Client: The target is a DUF192 domain-containing protein from Candidatus Jorgensenbacteria.

Target sequence: MRVARAFNKTKNTLVSQNVLLLETIKEKTKGMLAFREPRAVYFETRWGIYTFGMKFAIDIAVLNNGGEIIAIRKNMKPRRLFFWNPKFKKVLELPAGSAIELGNEICISP

Starting minibinder: QKKIEGIEIEVDSEDPAIEMLSFILAQLLWALNQGDERMTKFFAKNVIKFAEAVENGEDHEKVFEQFLIDKKKLEEEVDKEN

Consultant: All structures and outcomes here are computational predictions, not assay measurements.

Client: Does p.Glu5Asp + p.Phe23Tyr + p.Glu75Asp favour or disfavour binding?

Consultant: It is predicted to do neither, so the starting design remains the running best. In the binder's first helix, Tyr23 gains a hydrogen bond to the backbone of target Gly48 but loses the contacts Phe23 makes with target Phe52 and Phe83. Binder Asp5 keeps the salt bridge to target Arg73, while Asp75 shifts from target Trp47 to Arg46. Gains and losses may cancel.

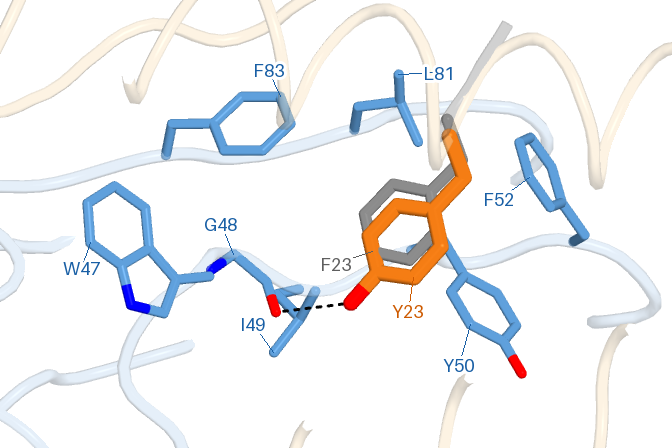
Position 23 in p.Phe23Tyr, with the old side chain gray, the new one orange, and target residues including Gly48, Phe52 and Phe83 blue. Here and below, any dashes link polar atoms that lie close in one sampled model; the discussion ignores those that don't recur across predictions.

Client: True or false: p.Phe23Val + p.Gln34Leu + p.Lys73Asn would outperform the running best.

Consultant: False, it is predicted to underperform badly. Binder Val23 no longer reaches target Gly48, Ile49 or Phe83, whereas Leu34 and Asn73 keep their predecessors' contacts. Poorer filling of a hydrophobic patch is the likeliest cause, though this candidate does not isolate it.

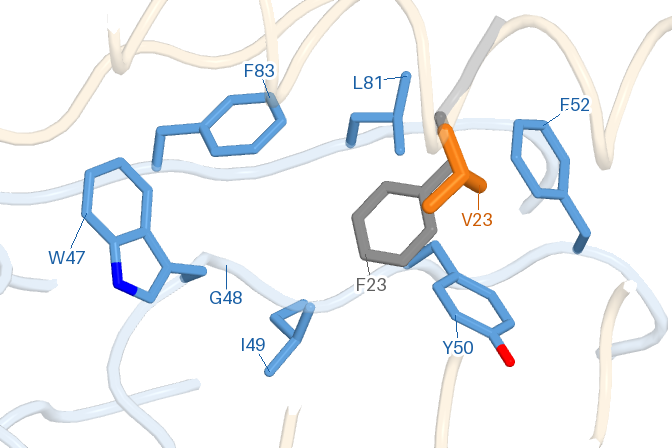
The p.Phe23Val site with target Gly48, Ile49, Tyr50 and Phe83.

Client: What does p.Leu68Phe do to complex formation?

Consultant: It is predicted to leave it essentially unaffected. In the binder's third helix, Leu68 lies against target Thr29 and Tyr50, and the bulkier ring keeps only Thr29. Binder Lys72 also loses its hydrogen bond to the backbone of target Glu44. The extra bulk seems to buy nothing, and the substitution is dropped.

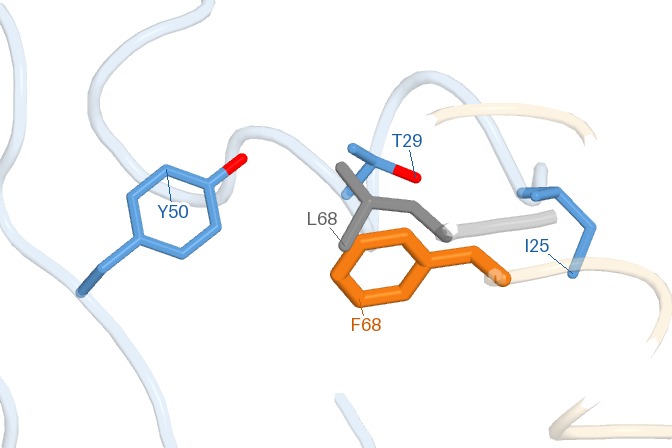
The p.Leu68Phe site with target Ile25, Thr29 and Tyr50.

Client: Does p.Glu19Gln give better affinity than the running best has?

Consultant: Yes, better predicted affinity, and it becomes the running best. Both side chains rest on target Phe52 from the binder's first helix, so the contacts do not explain the gain. A neutral amide may be easier than a charged carboxylate to shield from water beside an aromatic ring.

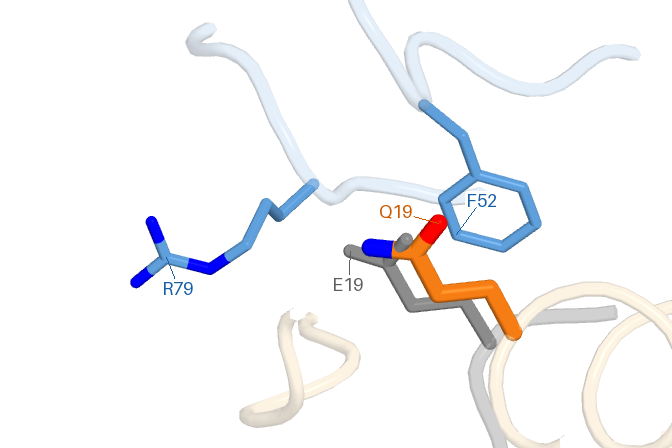
The p.Glu19Gln site with target Phe52 and Arg79.

Client: Is binding favoured or disfavoured by p.Glu8Tyr + p.Ala31Gly + p.Phe64Leu?

Consultant: It is predicted to be strongly disfavoured, and no reliable bound arrangement emerges. In the running best, Glu8 on the binder's strand forms salt bridges with target Arg73 and Arg80, which tyrosine cannot do. Binder Ala31 touches target Trp47 and Phe64 touches target Tyr50; both become smaller, and glycine can loosen a helix. Any of these could contribute.

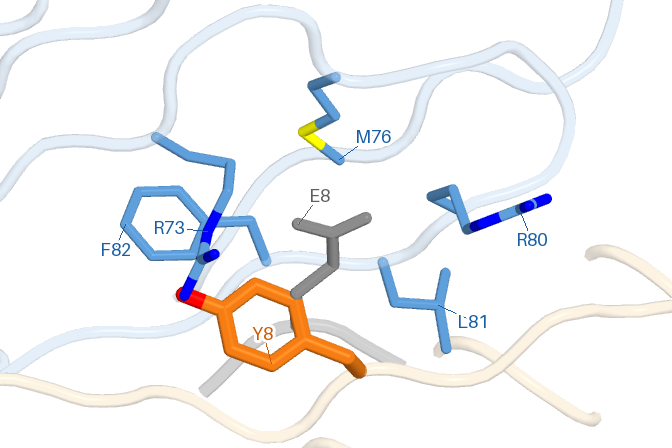
The p.Glu8Tyr site with target Arg73, Met76 and Arg80.

Client: True or false: p.Gly6Arg + p.Gln19His + p.Asp36Glu would beat the running best.

Consultant: False, it is predicted to fall far behind. Binder Gly6 makes a backbone hydrogen bond to target Arg73, whereas Arg6 brings a like charge close to it. Binder Ile7 also loses its backbone pairing with target Phe83. Since binder His19 and Glu36 retain their positions' contacts, repulsion disturbing the strand is a plausible, unproven cause.

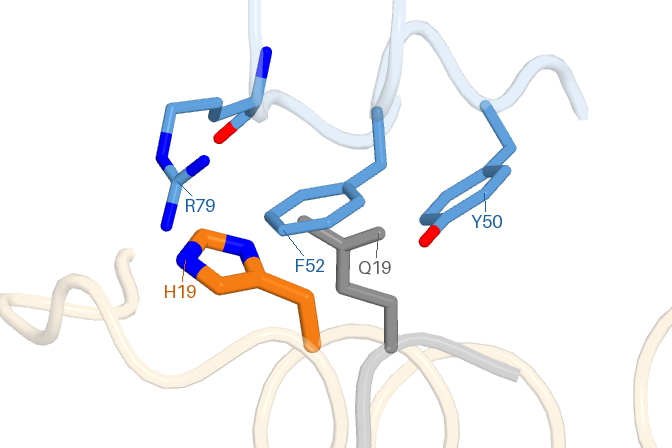
The p.Gln19His site with target Tyr50, Phe52 and Arg79.

Client: How would p.Phe43Trp affect complex formation?

Consultant: Complex formation is predicted to be heavily disfavoured. Either ring, on the binder's second helix, meets target Trp47, but other contacts shift. Binder Gln27 gains contact with that tryptophan, Leu68 moves from target Thr29 to Ile25, and Lys72 loses its hydrogen bond to target Glu44. The larger indole may push the binder's helices out of their fit.

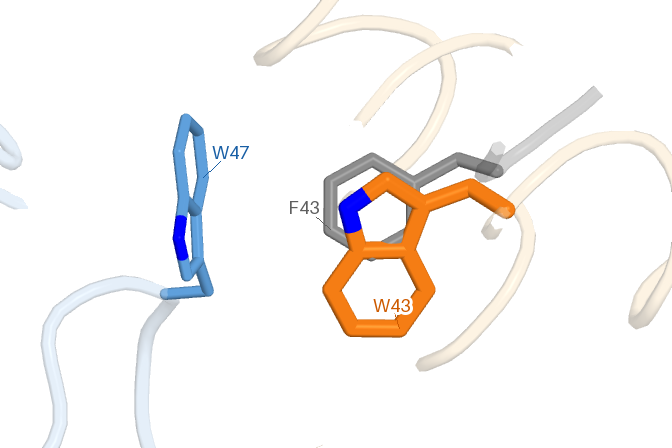
The p.Phe43Trp site with target Trp47.

Client: Is affinity better with p.Gln19Asn + p.Phe23Arg + p.Asp79Glu?

Consultant: No, predicted affinity is much poorer, and the binder cannot be placed with confidence. Arg23 would put a charge where the binder's phenylalanine covers target Ile49, Tyr50, Phe52, Leu81 and Phe83. That is my main suspect, but the candidate also shortens binder residue 19 and lengthens residue 79, which forms salt bridges with target Arg46 and Lys89.

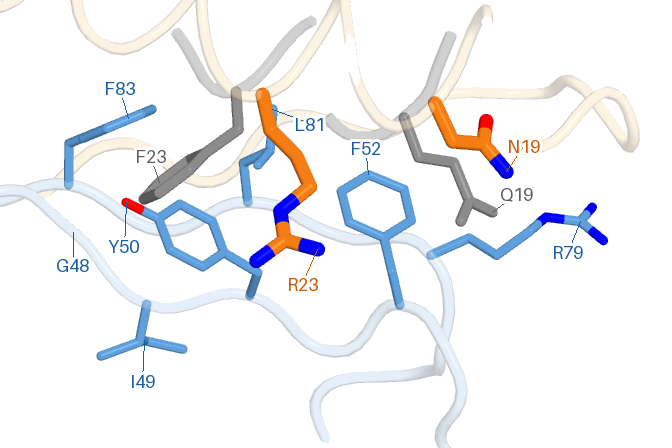
The p.Phe23Arg and p.Gln19Asn sites with target Ile49, Tyr50, Phe52, Leu81 and Phe83.

Client: Does p.Trp30Phe help or hinder binding?

Consultant: Neither, by the prediction, so it is not adopted. In the binder's first helix, Trp30 sits among target Trp47, Phe83 and Trp84 and hydrogen bonds to the Trp84 backbone. Phenylalanine gives up that bond, keeps those neighbours and adds target Pro86. Aromatic packing appears to matter more than the bond.

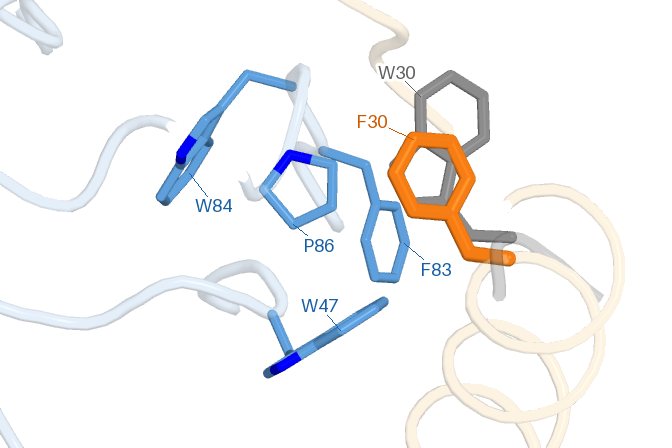
The p.Trp30Phe site with target Trp47, Phe83, Trp84 and Pro86.

Client: True or false: p.Phe43Asp + p.Ile69Leu + p.Glu75Thr would outdo the running best.

Consultant: False, it is expected to do far worse. Binder Asp43 has no lasting contact with the target, and binder Trp30 and Ala31 also lose target Trp47. Binder Leu69 only grazes target Ile25. Binder Thr75 gains a hydrogen bond to target Trp47, but this probably cannot repay the lost hydrophobic packing.

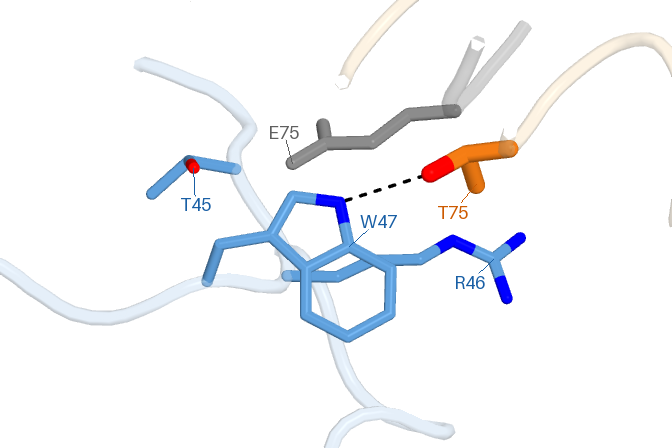
The p.Glu75Thr site with target Thr45, Arg46 and Trp47.

Client: What do you expect of p.Lys72Tyr for complex formation?

Consultant: Complex formation is predicted to be favoured, making this the running best. In the binder's third helix, Lys72 lies against target Lys28 and hydrogen bonds to the backbone of target Glu44. Tyrosine loses that bond but packs against both Ile25 and Lys28 of the target, and binder Phe23 and Phe64 now reach target Met32 and Leu33, respectively. Replacing a like charge with a broad ring probably seats the binder better against the target's helix.

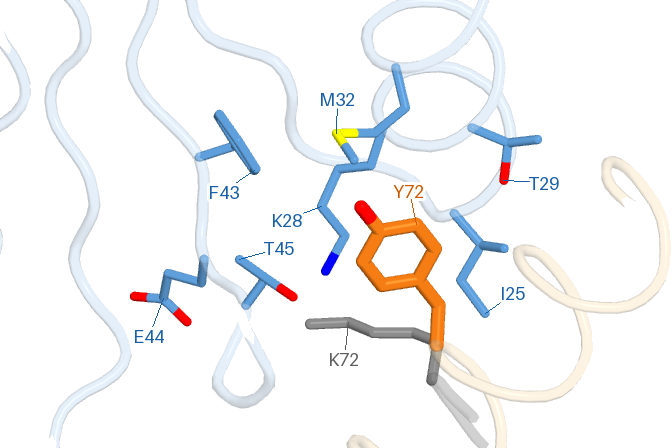
The p.Lys72Tyr site with target Ile25, Lys28 and Glu44.

Client: On this background, does p.Trp30Phe improve affinity?

Consultant: No, predicted affinity is about equal. Binder Phe30 again trades the hydrogen bond to target Trp84 for contact with target Pro86, keeping its aromatic neighbours. The running best retains Trp30.

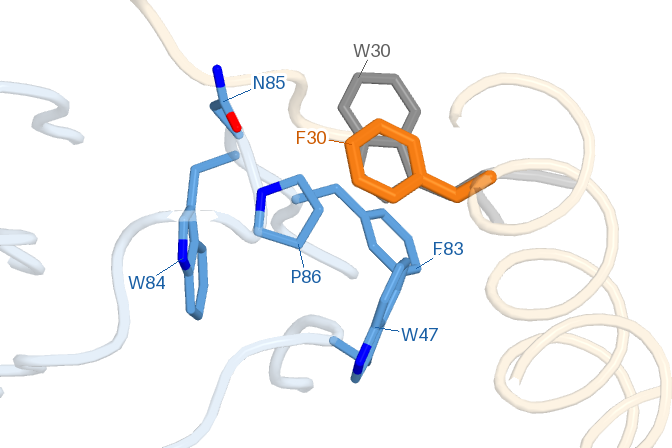
The p.Trp30Phe site with target Trp47, Phe83, Trp84 and Pro86.

Client: Would p.Glu5Thr + p.Ile7Leu + p.Gln19Glu favour or disfavour binding?

Consultant: It is predicted to disfavour binding. Binder Thr5 loses the salt bridge with target Arg73 and only brushes the surface, while Leu7 preserves the backbone pairing with target Phe83. Restoring binder Glu19 reverses an earlier gain, so the lost salt bridge need not be responsible.

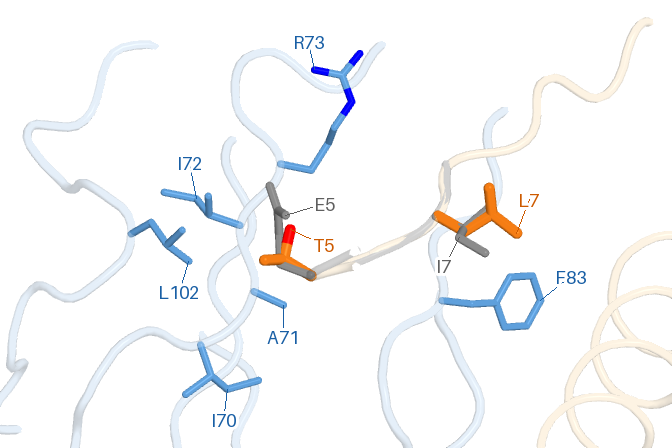
The p.Glu5Thr and p.Ile7Leu sites with target Ala71, Arg73, Phe83 and Leu102.

Client: True or false: p.Lys73Glu would surpass the running best.

Consultant: False, the two are predicted to tie, and lysine stays. Either residue touches target Ile25 from the binder's third helix. Neither forms a salt bridge with the target, which may be why reversing the charge matters little.

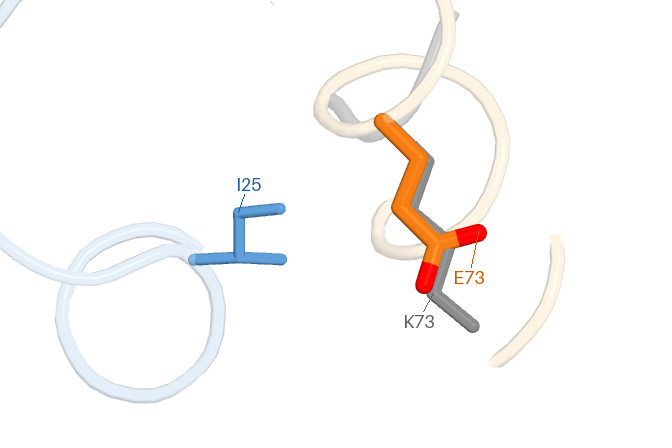
The p.Lys73Glu site with target Ile25.

Client: Predict the effect of p.Gly6Glu + p.Trp30Phe + p.Val78Glu on complex formation.

Consultant: It is predicted to be favoured, and all three substitutions enter the running best. Binder Glu6 forms a salt bridge with target Arg73 and touches Trp84, while binder Glu5 gains backbone pairing with target Asn85. Where binder Val78 has no stable contact, Glu78 pairs with target Arg46 and hydrogen bonds to Trp47. Binder Phe30 repeats its earlier trade, neutral on its own, so the glutamates probably supply the gain, in unknown shares.

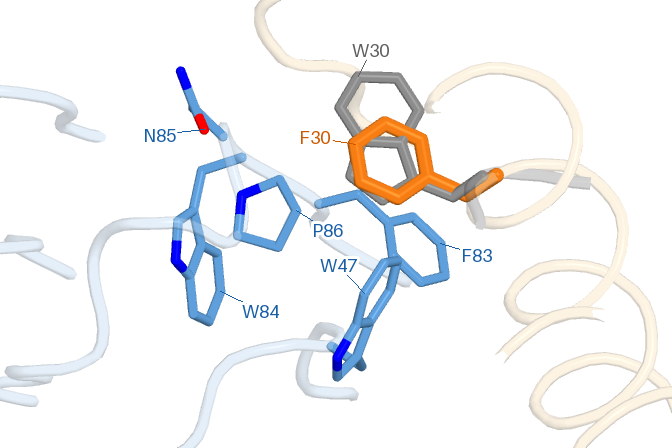
The p.Trp30Phe site with target Trp47, Phe83, Trp84, Asn85 and Pro86.

Client: Does p.Met20Gln + p.Tyr72Phe + p.Glu78Val bring better affinity?

Consultant: No, modelled affinity is about equal, so the running best stands. Binder Phe72 keeps target Ile25 and Lys28 and adds Met32, while binder residue 20 only skims target Phe52 either way. Binder Val78 forfeits the links to target Arg46 and Trp47. Either those links add little or other changes offset their loss.

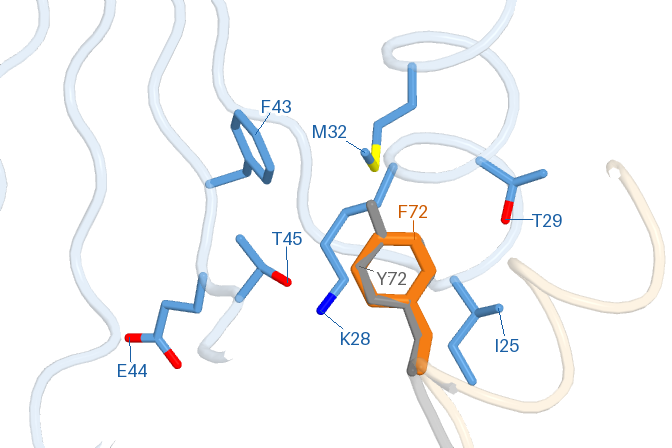
The p.Tyr72Phe site with target Ile25, Lys28 and Met32.

Client: Which design comes out best overall?

Consultant: The one carrying p.Gly6Glu + p.Glu19Gln + p.Trp30Phe + p.Lys72Tyr + p.Val78Glu. It is predicted to bind far better than the starting design, with a confidently modelled interface.

Final sequence: QKKIEEIEIEVDSEDPAIQMLSFILAQLLFALNQGDERMTKFFAKNVIKFAEAVENGEDHEKVFEQFLIDKYKLEEEEDKEN

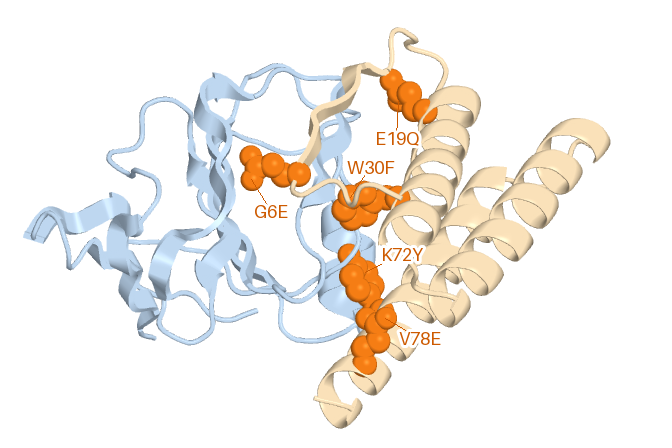
The final complex, with the target pale blue, the binder pale orange and side chains that differ from the start as orange spheres.

Client: What does this target want from a binder?

Consultant: The predictions favour a strand whose residues 7, 9 and 11 pair with the backbone of target Phe83, Leu81 and Arg79. Acidic side chains at binder positions 6, 8 and 10 complement target Arg73 and Arg80. Binder Asp79 similarly meets target Arg46 and Lys89, while the need for Glu78 is less certain.

They also favour aromatic binder residues: position 23 over the patch around target Tyr50 and Leu81, tryptophan or phenylalanine at 30 among target Trp47, Phe83 and Trp84, phenylalanine at 43 against target Trp47, and tyrosine or perhaps phenylalanine at 72 against target Ile25 and Lys28. Beside target Phe52, binder position 19 does better with glutamine than glutamate.

In the binder, the predictions argue against tryptophan at 43. Less firmly, because these come with other substitutions, they argue against aspartate at 43, a small or charged residue at 23, arginine at 6, and removing the acids at 5 or 8.